An antibody at this site has to meet charged and oily side chains along a helix while also satisfying the polar backbone of the neighbouring loops. The target is a rhodanese domain-containing protein from Alexandrium, possibly just one domain of it, and the binder is an antibody Fv. All structures and changes in binding described here come from computation, not from experiment.

Target sequence: MVAFQESVKWDDGFEGLFGKEGLVLLDVRNPGEVEEKPHDDSVNVPCKMGDDPSEVMKAAIDDGKIPSDVNAPIIVFCAVGGRSARAVEALRGLGYKQVMNGGGADGVKKAKAAQP

Starting design: VH: DVQLQESGPSLVKPSQTLSLTCSVTGDSITSRLWSWIRKFPGNRLEYMGYVSFYGITKYNPSLKSRISITRDTSKNQYYLDLNSVTTEDTATYYCANYAGPYWGQGTLVTVSA VL: DIVLTQSPATLSVTPGNSVSLSCRASQSVGKMLHWYQQKSHESPRLLIKFVSDSLSGIPSRFSGSGSGTDFTLSINSVETEDFGMYFCQQRALFPHTFGGGTKLEIK

The two are predicted to dock like this:
């Protein structure tokens, strides 16, 4: 009964970041969502709709969960792309140059598996 | 309350290895990233490198062949080794956490014959 | 390496007056720009992170602004305890680098 969940919001061309050295897959879902539907090789930094995404991203940078190198390639995703769009906008506001919204976790997993 | 303390020799001869210890209390060294930074005479600060909570290191390219940062999680300490020192390595050496609010007191190391 | 140029090198001020300290980066650092104070025989003290975020316990007379390549630390109504060195630091590109510092001294 686990259905594929379509992305609602994403950045066209996010797949172009796969294969880049140092790529970070940033999962901004809540811990319960990650436990129910794990996403391999990702870093979980929960960013709820009620959070200030800039403050969440800054804390993650300080903790070393997100590289402080603004050229680091980052694909941000959540369940359907809404929370990740806010996180992407926050990271771009901090100066990140290669950060893109991958949309939902299922879509990102599918796109990763399609890479050569 | 996180506290850091540098220890080691204050005088090192040219060509020797400078070895310093940072002792951390109030937090586990596996929970943060940790740095070494030095301040030269004349107030120039240089970021030397860091070690991650997984033990992965990153070194300033200007020091890559001479620098080693290691840690001992059982002692809650991390270390700086700087090989083949010259008088230009005379500086105050600080340990600090990666994000910067916690710094040791600093230790002056003089490199002299 | 990203070069941070601080100006002026020395700033003489009478307590009670306000000052601004400049930090310019050789290329964009986004908002990955932080400010430290260092008094004689003390460790650097982080005042402001991410351009404008004050740390707990930092007096409200300190504030930061800017983005990209041009950054300012402002001190409203300088107090005698504020005299010392001020450094900017970027963490946008490794190696992280510091500016050359501004010495704030009594006029």

Residues are numbered sequentially along each chain, not by an antibody numbering scheme. At the start, light-chain Phe50 lies against the target's helical Lys58, Ile61 and Asp62. Salt bridges flank it, from light-chain Lys49 to target Asp62 and from light-chain Asp53 to target Lys58. Light-chain Met32 meets target Val70 and Tyr96, while the backbones of light-chain Lys31, Arg91 and Ala92 hydrogen-bond to target Leu94, Ser68 and Val70, respectively. Heavy-chain Leu33 and Ala99 rest on target Gly64 and Asp62, and heavy-chain Tyr98 hydrogen-bonds to target Ser68.

Each mutant is made from, and compared with, the best design so far, called the incumbent.

## Mutant 1: CDR-H1 and CDR-L3

Heavy-chain I29V/light-chain A92G is computed to be favorable and becomes the incumbent. Heavy-chain position 29 has no lasting contact with the target as either residue. Light-chain Gly92 gives up the alanine's packing against target Val70 but keeps the hydrogen bond between their backbones. Glycine may let that bond form with less crowding, although the effects of the two mutations cannot be separated.

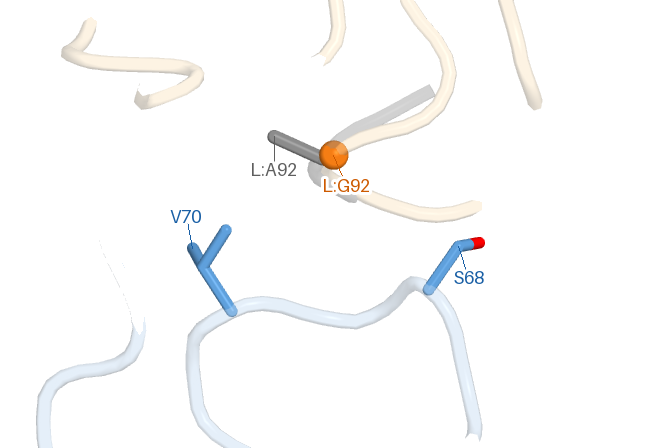
Light-chain A92G, with the old side chain in gray, the new residue in orange, and target Ser68 and Val70 in blue. Here and below, any dashes link polar atoms that lie close in one sampled model; the text follows the consensus of the predictions, so the two can differ.

## Mutant 2: CDR-H2 and CDR-L3

Heavy-chain F53S/light-chain G92A ranks far lower than the incumbent. The complex cannot be modelled with confidence, so its contacts are unknown. Heavy-chain Phe53 only grazes target Asp63, Gly64 and Lys65 in the incumbent. Still, the starting design accommodates light-chain Ala92, which suggests that losing the aromatic ring contributes to the drop.

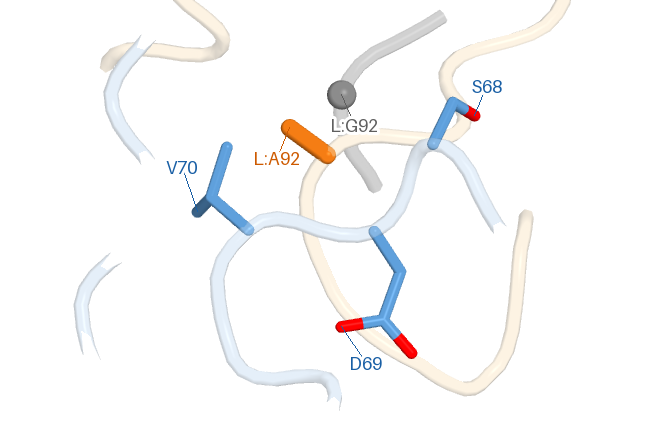
Light-chain G92A beside target Ser68, Asp69 and Val70.

## Mutant 3: framework and CDR-L3

Light-chain K49L/L93M is predicted to be strongly deleterious, and no reliable binding mode emerges. Leucine cannot reproduce the salt bridge from framework Lys49 to target Asp62, whereas light-chain Leu93 has only faint contact with target Asp69 and Asn71 to lose. The missing charge is the likelier cause, but it is not tested alone.

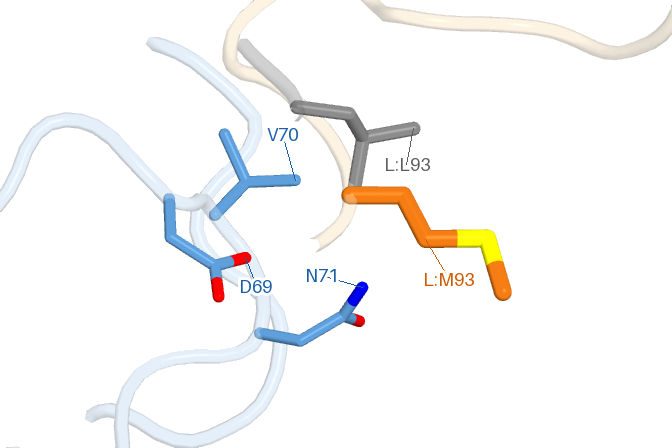
Light-chain L93M with target Asp69, Val70 and Asn71.

## Mutant 4: framework

Light-chain K49R is a poorer predicted binder than the incumbent. Arginine forms a salt bridge with target Asp62 just as lysine does, so the contacts do not explain the result. Its broader guanidinium group may fit this spot less well than a compact amine.

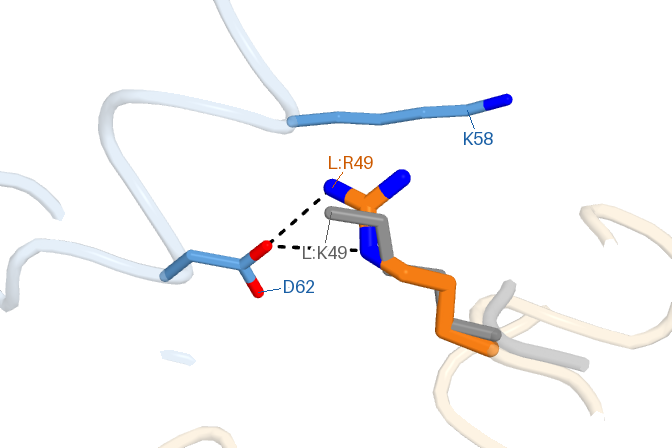
Light-chain K49R near target Lys58 and Asp62.

## Mutant 5: CDR-H1 and CDR-L3

The pair heavy-chain L33T/light-chain R91K is computed to be unfavorable, and neither mutation is kept. Heavy-chain Thr33 exchanges leucine's packing against target Gly64 for a hydrogen bond to the backbone of target Asp63. Light-chain position 91 still bonds to target Ser68 through its own backbone. The visible change is thus on the heavy chain, where a polar bond may not repay the lost nonpolar contact.

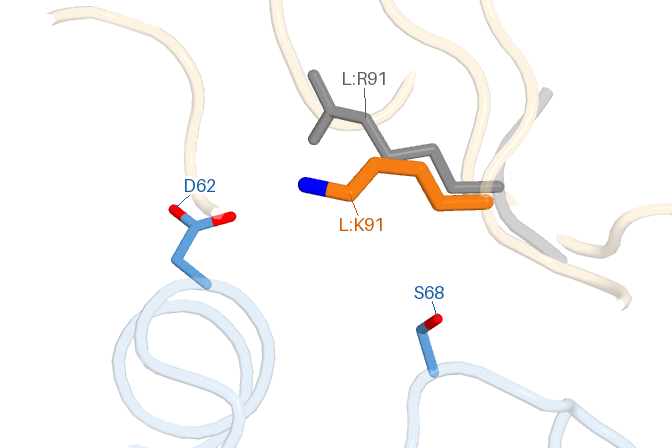
Light-chain R91K with target Asp62 and Ser68.

## Mutant 6: CDR-H2 and CDR-L2

Heavy-chain F53Y/light-chain F50Y is predicted to be roughly neutral, so the incumbent stays. Heavy-chain Tyr53 now rests against target Asp63 and hydrogen-bonds to its backbone. Light-chain Tyr50 still lies on target Lys58 and Asp62 and adds a hydrogen bond to the latter, but loses target Ile61. Gains and losses may cancel, and new hydrogen bonds often yield little because they replace bonds to water.

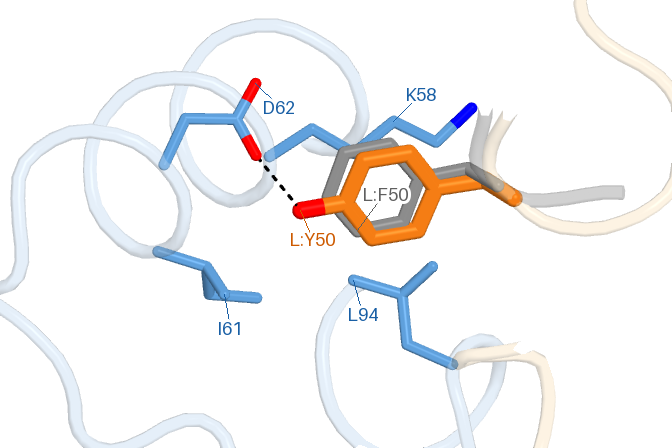
Light-chain F50Y among target Lys58, Ile61, Asp62 and Leu94.

## Mutant 7: CDR-L3

Light-chain R91K/H96W ranks higher, and both mutations are carried forward. Light-chain Lys91 preserves the backbone bond to target Ser68. Light-chain Trp96 brushes target Ser68 and Asp69, where histidine brushes only Ser68, and nearby light-chain Leu93 now settles against target Val70. The larger ring may help seat the loop, though neither mutation can be credited individually.

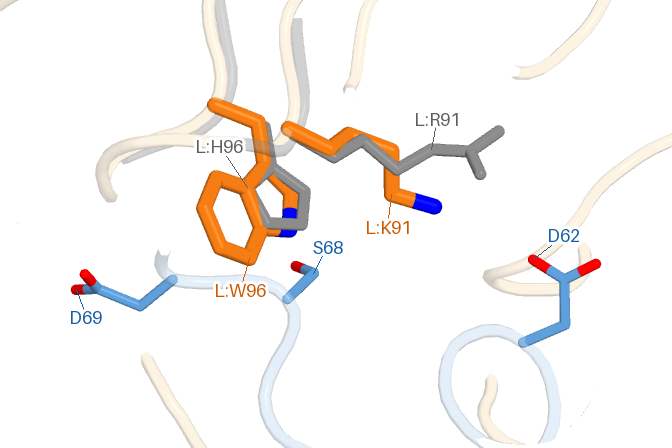
Light-chain R91K/H96W alongside target Asp62, Ser68 and Asp69.

## Mutant 8: CDR-L1

With light-chain G30L, the design is a much poorer predicted binder and is set aside. The glycine lies at the edge of contact with target Leu94 and Gly95, and the leucine variant cannot be placed reliably on the target. There may be no room for a large side chain, or the loop may need a backbone shape that favors glycine.

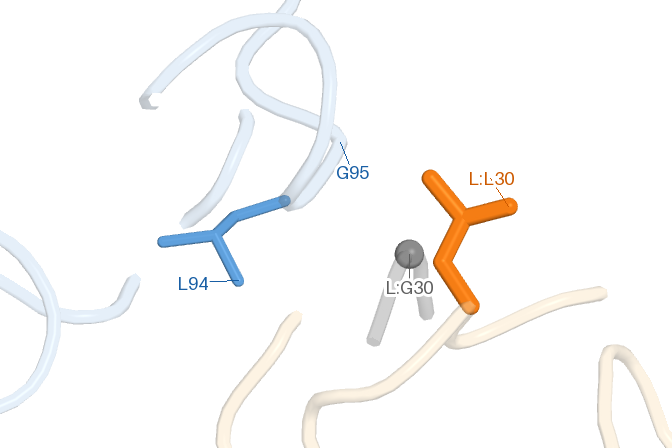
Light-chain G30L next to target Leu94 and Gly95.

## Mutant 9: CDR-L2 and CDR-L3

Light-chain D53S/G92F is computed to be highly unfavorable, leaving the arrangement of the complex uncertain. Serine removes a like-charge approach to target Glu55, but also the salt bridge to target Lys58. Phenylalanine adds bulk where the light-chain backbone bonds to that of target Val70. Either change could be responsible.

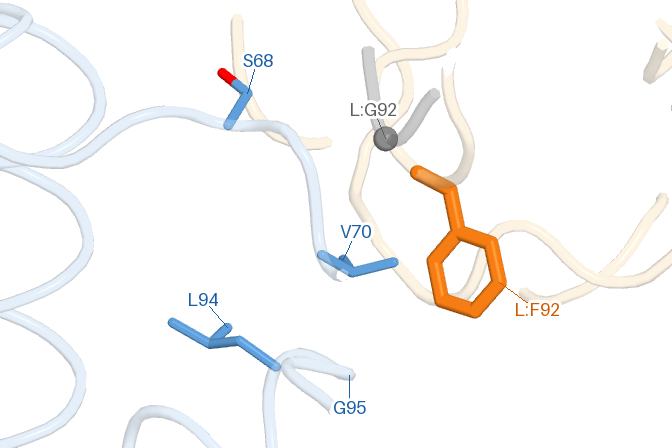
Light-chain G92F with target Ser68, Val70, Leu94 and Gly95.

## Mutant 10: CDR-L2 and CDR-L3

Light-chain F50I/F94L ranks far below the incumbent. Light-chain Ile50 reaches target Lys58 but no longer Ile61 or Asp62, and light-chain Leu94 loses the phenylalanine's marginal contact with target Asp69. Light-chain Met32 also comes away from target Val70 and Tyr96. Replacing a flat ring with a branched side chain at position 50 plausibly loosens the whole patch, although the second mutation may contribute.

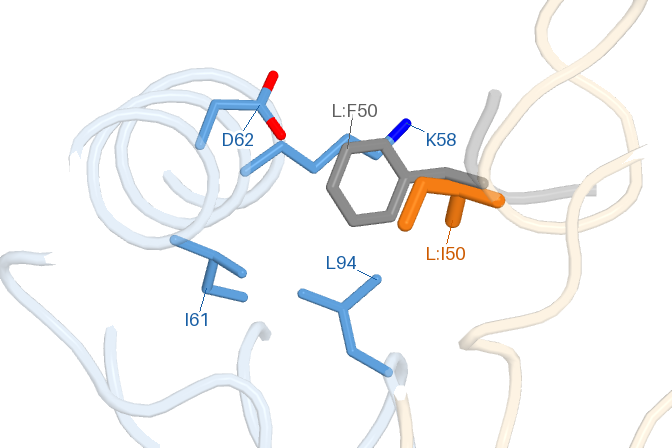
Light-chain F50I and target Lys58, Ile61, Asp62 and Leu94.

## Mutant 11: CDR-L2

On its own, light-chain F50A is predicted to be severely deleterious. No trustworthy model of the complex results, but a methyl group could hardly span target Lys58, Ile61 and Asp62 as the ring does. This single mutation points to light-chain Phe50 as a main support of the interface. Even charged residues offer carbon surfaces for a ring to cover.

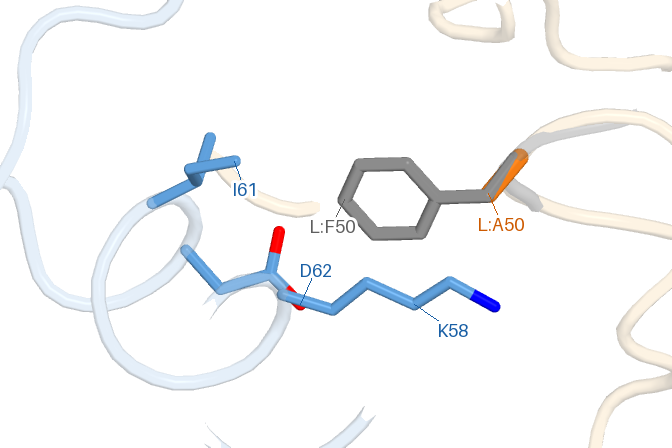
Light-chain F50A laid onto the incumbent's pose, with target Lys58, Ile61 and Asp62.

## Mutant 12: CDR-L3

Light-chain G92L gives a far poorer predicted binder, whose position on the target is unresolved. In the incumbent, the glycine bonds backbone to backbone with target Val70, which requires a close approach. Since alanine also makes this bond, the likely limit is space, with room for a methyl group but not for leucine. The same crowding could apply to phenylalanine in mutant 9.

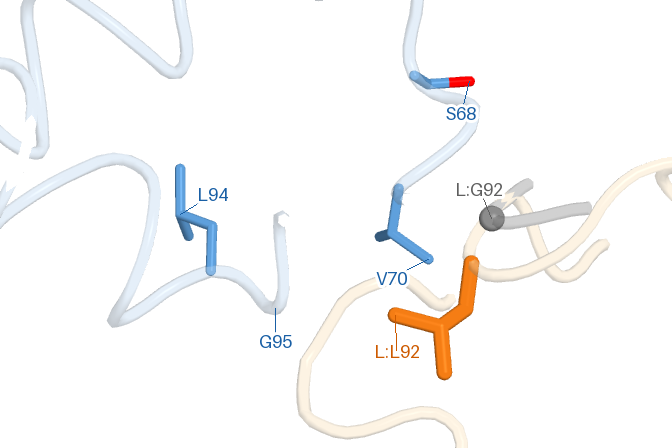
Light-chain G92L near target Ser68, Val70, Leu94 and Gly95.

## Mutant 13: framework and CDR-L3

Light-chain K49R/K91Y ranks lower than the incumbent. The arginine retains the salt bridge to target Asp62, while the tyrosine keeps the backbone bond to target Ser68 and adds packing against it. K49R alone is computed to be unfavorable in mutant 4 and may account for this result too, so the tyrosine's own effect remains unknown.

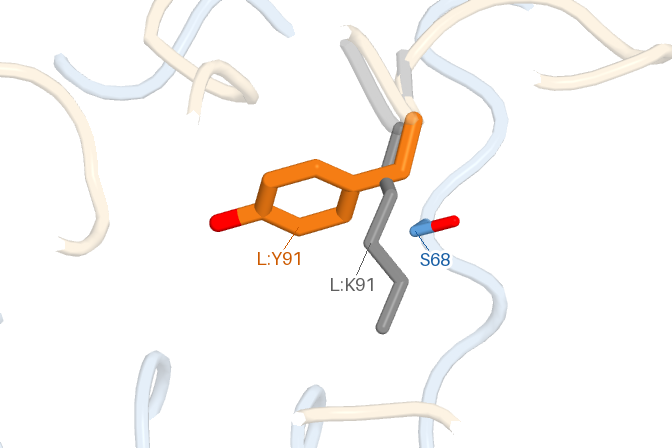
Light-chain K91Y beside target Ser68.

## Mutant 14: CDR-H3

Heavy-chain Y98K is predicted to be deleterious and is not kept. The tyrosine's hydrogen bond to target Ser68 disappears, and lysine merely skirts target Ile61, Asp62 and Gly64 without forming a salt bridge. Heavy-chain Leu33 also loses its contact with target Gly64. The ring may organize this corner in a way that a flexible, charged side chain cannot.

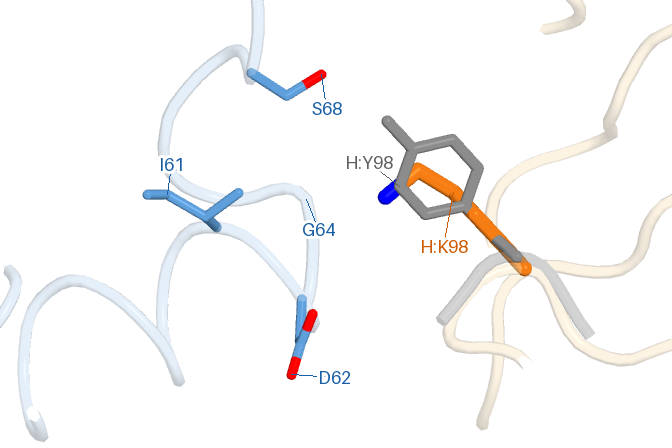
Heavy-chain Y98K with target Ile61, Asp62, Gly64 and Ser68.

## Mutant 15: CDR-L1

Light-chain M32L is predicted to be beneficial and becomes the incumbent. Leucine keeps methionine's contacts with target Val70 and Tyr96 and also meets target Ser68. Elsewhere, heavy-chain Tyr98 now lies against target Asp62, and light-chain Trp96 hydrogen-bonds to the backbone of target Ser68. The shorter, branched side chain seems to fit this nonpolar patch more snugly, letting other residues close in.

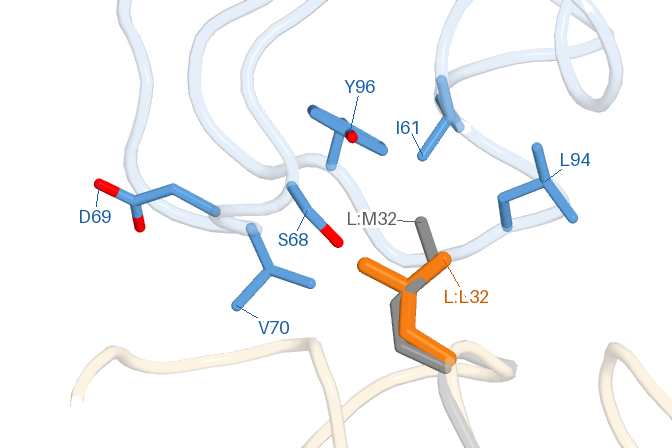
Light-chain M32L among target Ile61, Ser68, Val70, Leu94 and Tyr96.

## Mutant 16: CDR-L1 and CDR-L2

The combination light-chain K31A/F50L is computed to be very unfavorable, with no dependable structure to inspect. Alanine could in principle keep the backbone bond to target Leu94, but offers less surface to lay against it. Leucine removes the ring that covers the target helix. The result agrees with the other nonaromatic replacements of light-chain Phe50, without isolating that change.

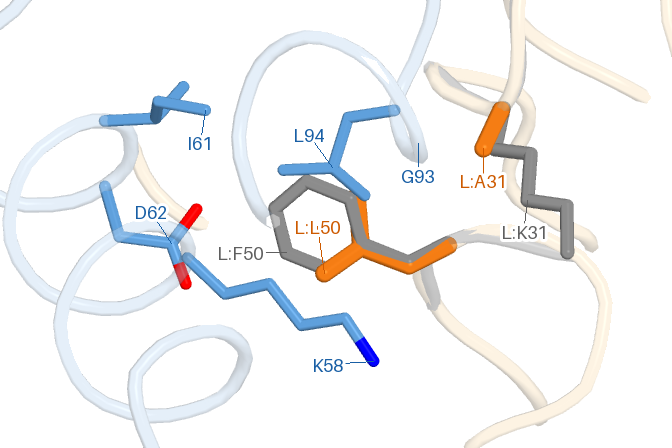
Light-chain K31A/F50L superimposed on the incumbent's pose, with target Lys58, Ile61, Asp62, Gly93 and Leu94.

## Mutant 17: CDR-L1 and CDR-L2

Light-chain L32S/D53Y ranks much lower, and the incumbent stands. The modelled complex is too uncertain to read contacts from. Serine would put a small polar group where leucine covers target Val70 and Tyr96, and tyrosine cannot form the salt bridge to target Lys58. Both losses are plausible causes.

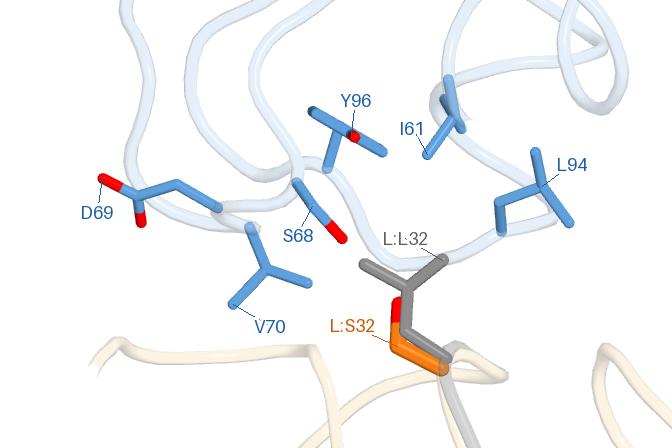
Light-chain L32S placed in the incumbent's pose, with target Ile61, Ser68, Val70, Leu94 and Tyr96.

## The final design

The best design overall is mutant 15, a far better predicted binder than the start. It carries heavy-chain I29V and light-chain M32L/R91K/A92G/H96W.

Final design: VH: DVQLQESGPSLVKPSQTLSLTCSVTGDSVTSRLWSWIRKFPGNRLEYMGYVSFYGITKYNPSLKSRISITRDTSKNQYYLDLNSVTTEDTATYYCANYAGPYWGQGTLVTVSA VL: DIVLTQSPATLSVTPGNSVSLSCRASQSVGKLLHWYQQKSHESPRLLIKFVSDSLSGIPSRFSGSGSGTDFTLSINSVETEDFGMYFCQQKGLFPWTFGGGTKLEIK

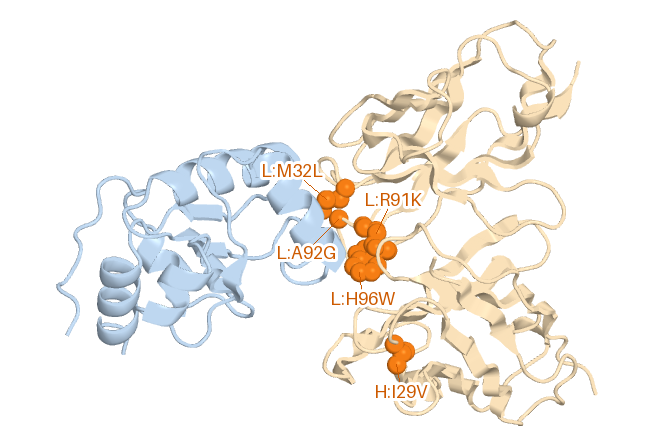
The whole final complex, with the target in pale blue, the binder in pale orange and the side chains that differ from the start as orange spheres.

## What this target wants

Against the target helix bearing Lys58, Ile61 and Asp62, the predictions favor an aromatic ring at light-chain position 50. Phenylalanine serves, and tyrosine appears tolerated, though it is seen only with a second mutation. Complementary charges flank the ring: lysine in preference to arginine at light-chain position 49, and probably aspartate at 53, which is never changed alone.

Over target Val70 and Tyr96, they favor a nonpolar residue at light-chain position 32, with leucine ahead of methionine. Backbone hydrogen bonds from light-chain positions 31, 91 and 92 tie down target Leu94, Ser68 and Val70, and glycine at light-chain 30 and 92 probably eases that close approach. Light-chain Lys91 and Trp96 are favored as a pair. On the heavy chain, the predictions support keeping Tyr98 and, less directly, Leu33.

The changes to avoid are bulk at light-chain 30 or 92, loss of the ring at light-chain 50, and lysine at heavy-chain 98. Paired mutations also caution against removing either salt bridge or making light-chain 32 small and polar. Added hydrogen bonds do not by themselves ensure better predicted binding, and the gains here appear to come from a closer fit around the target loop from Ser68 to Val70.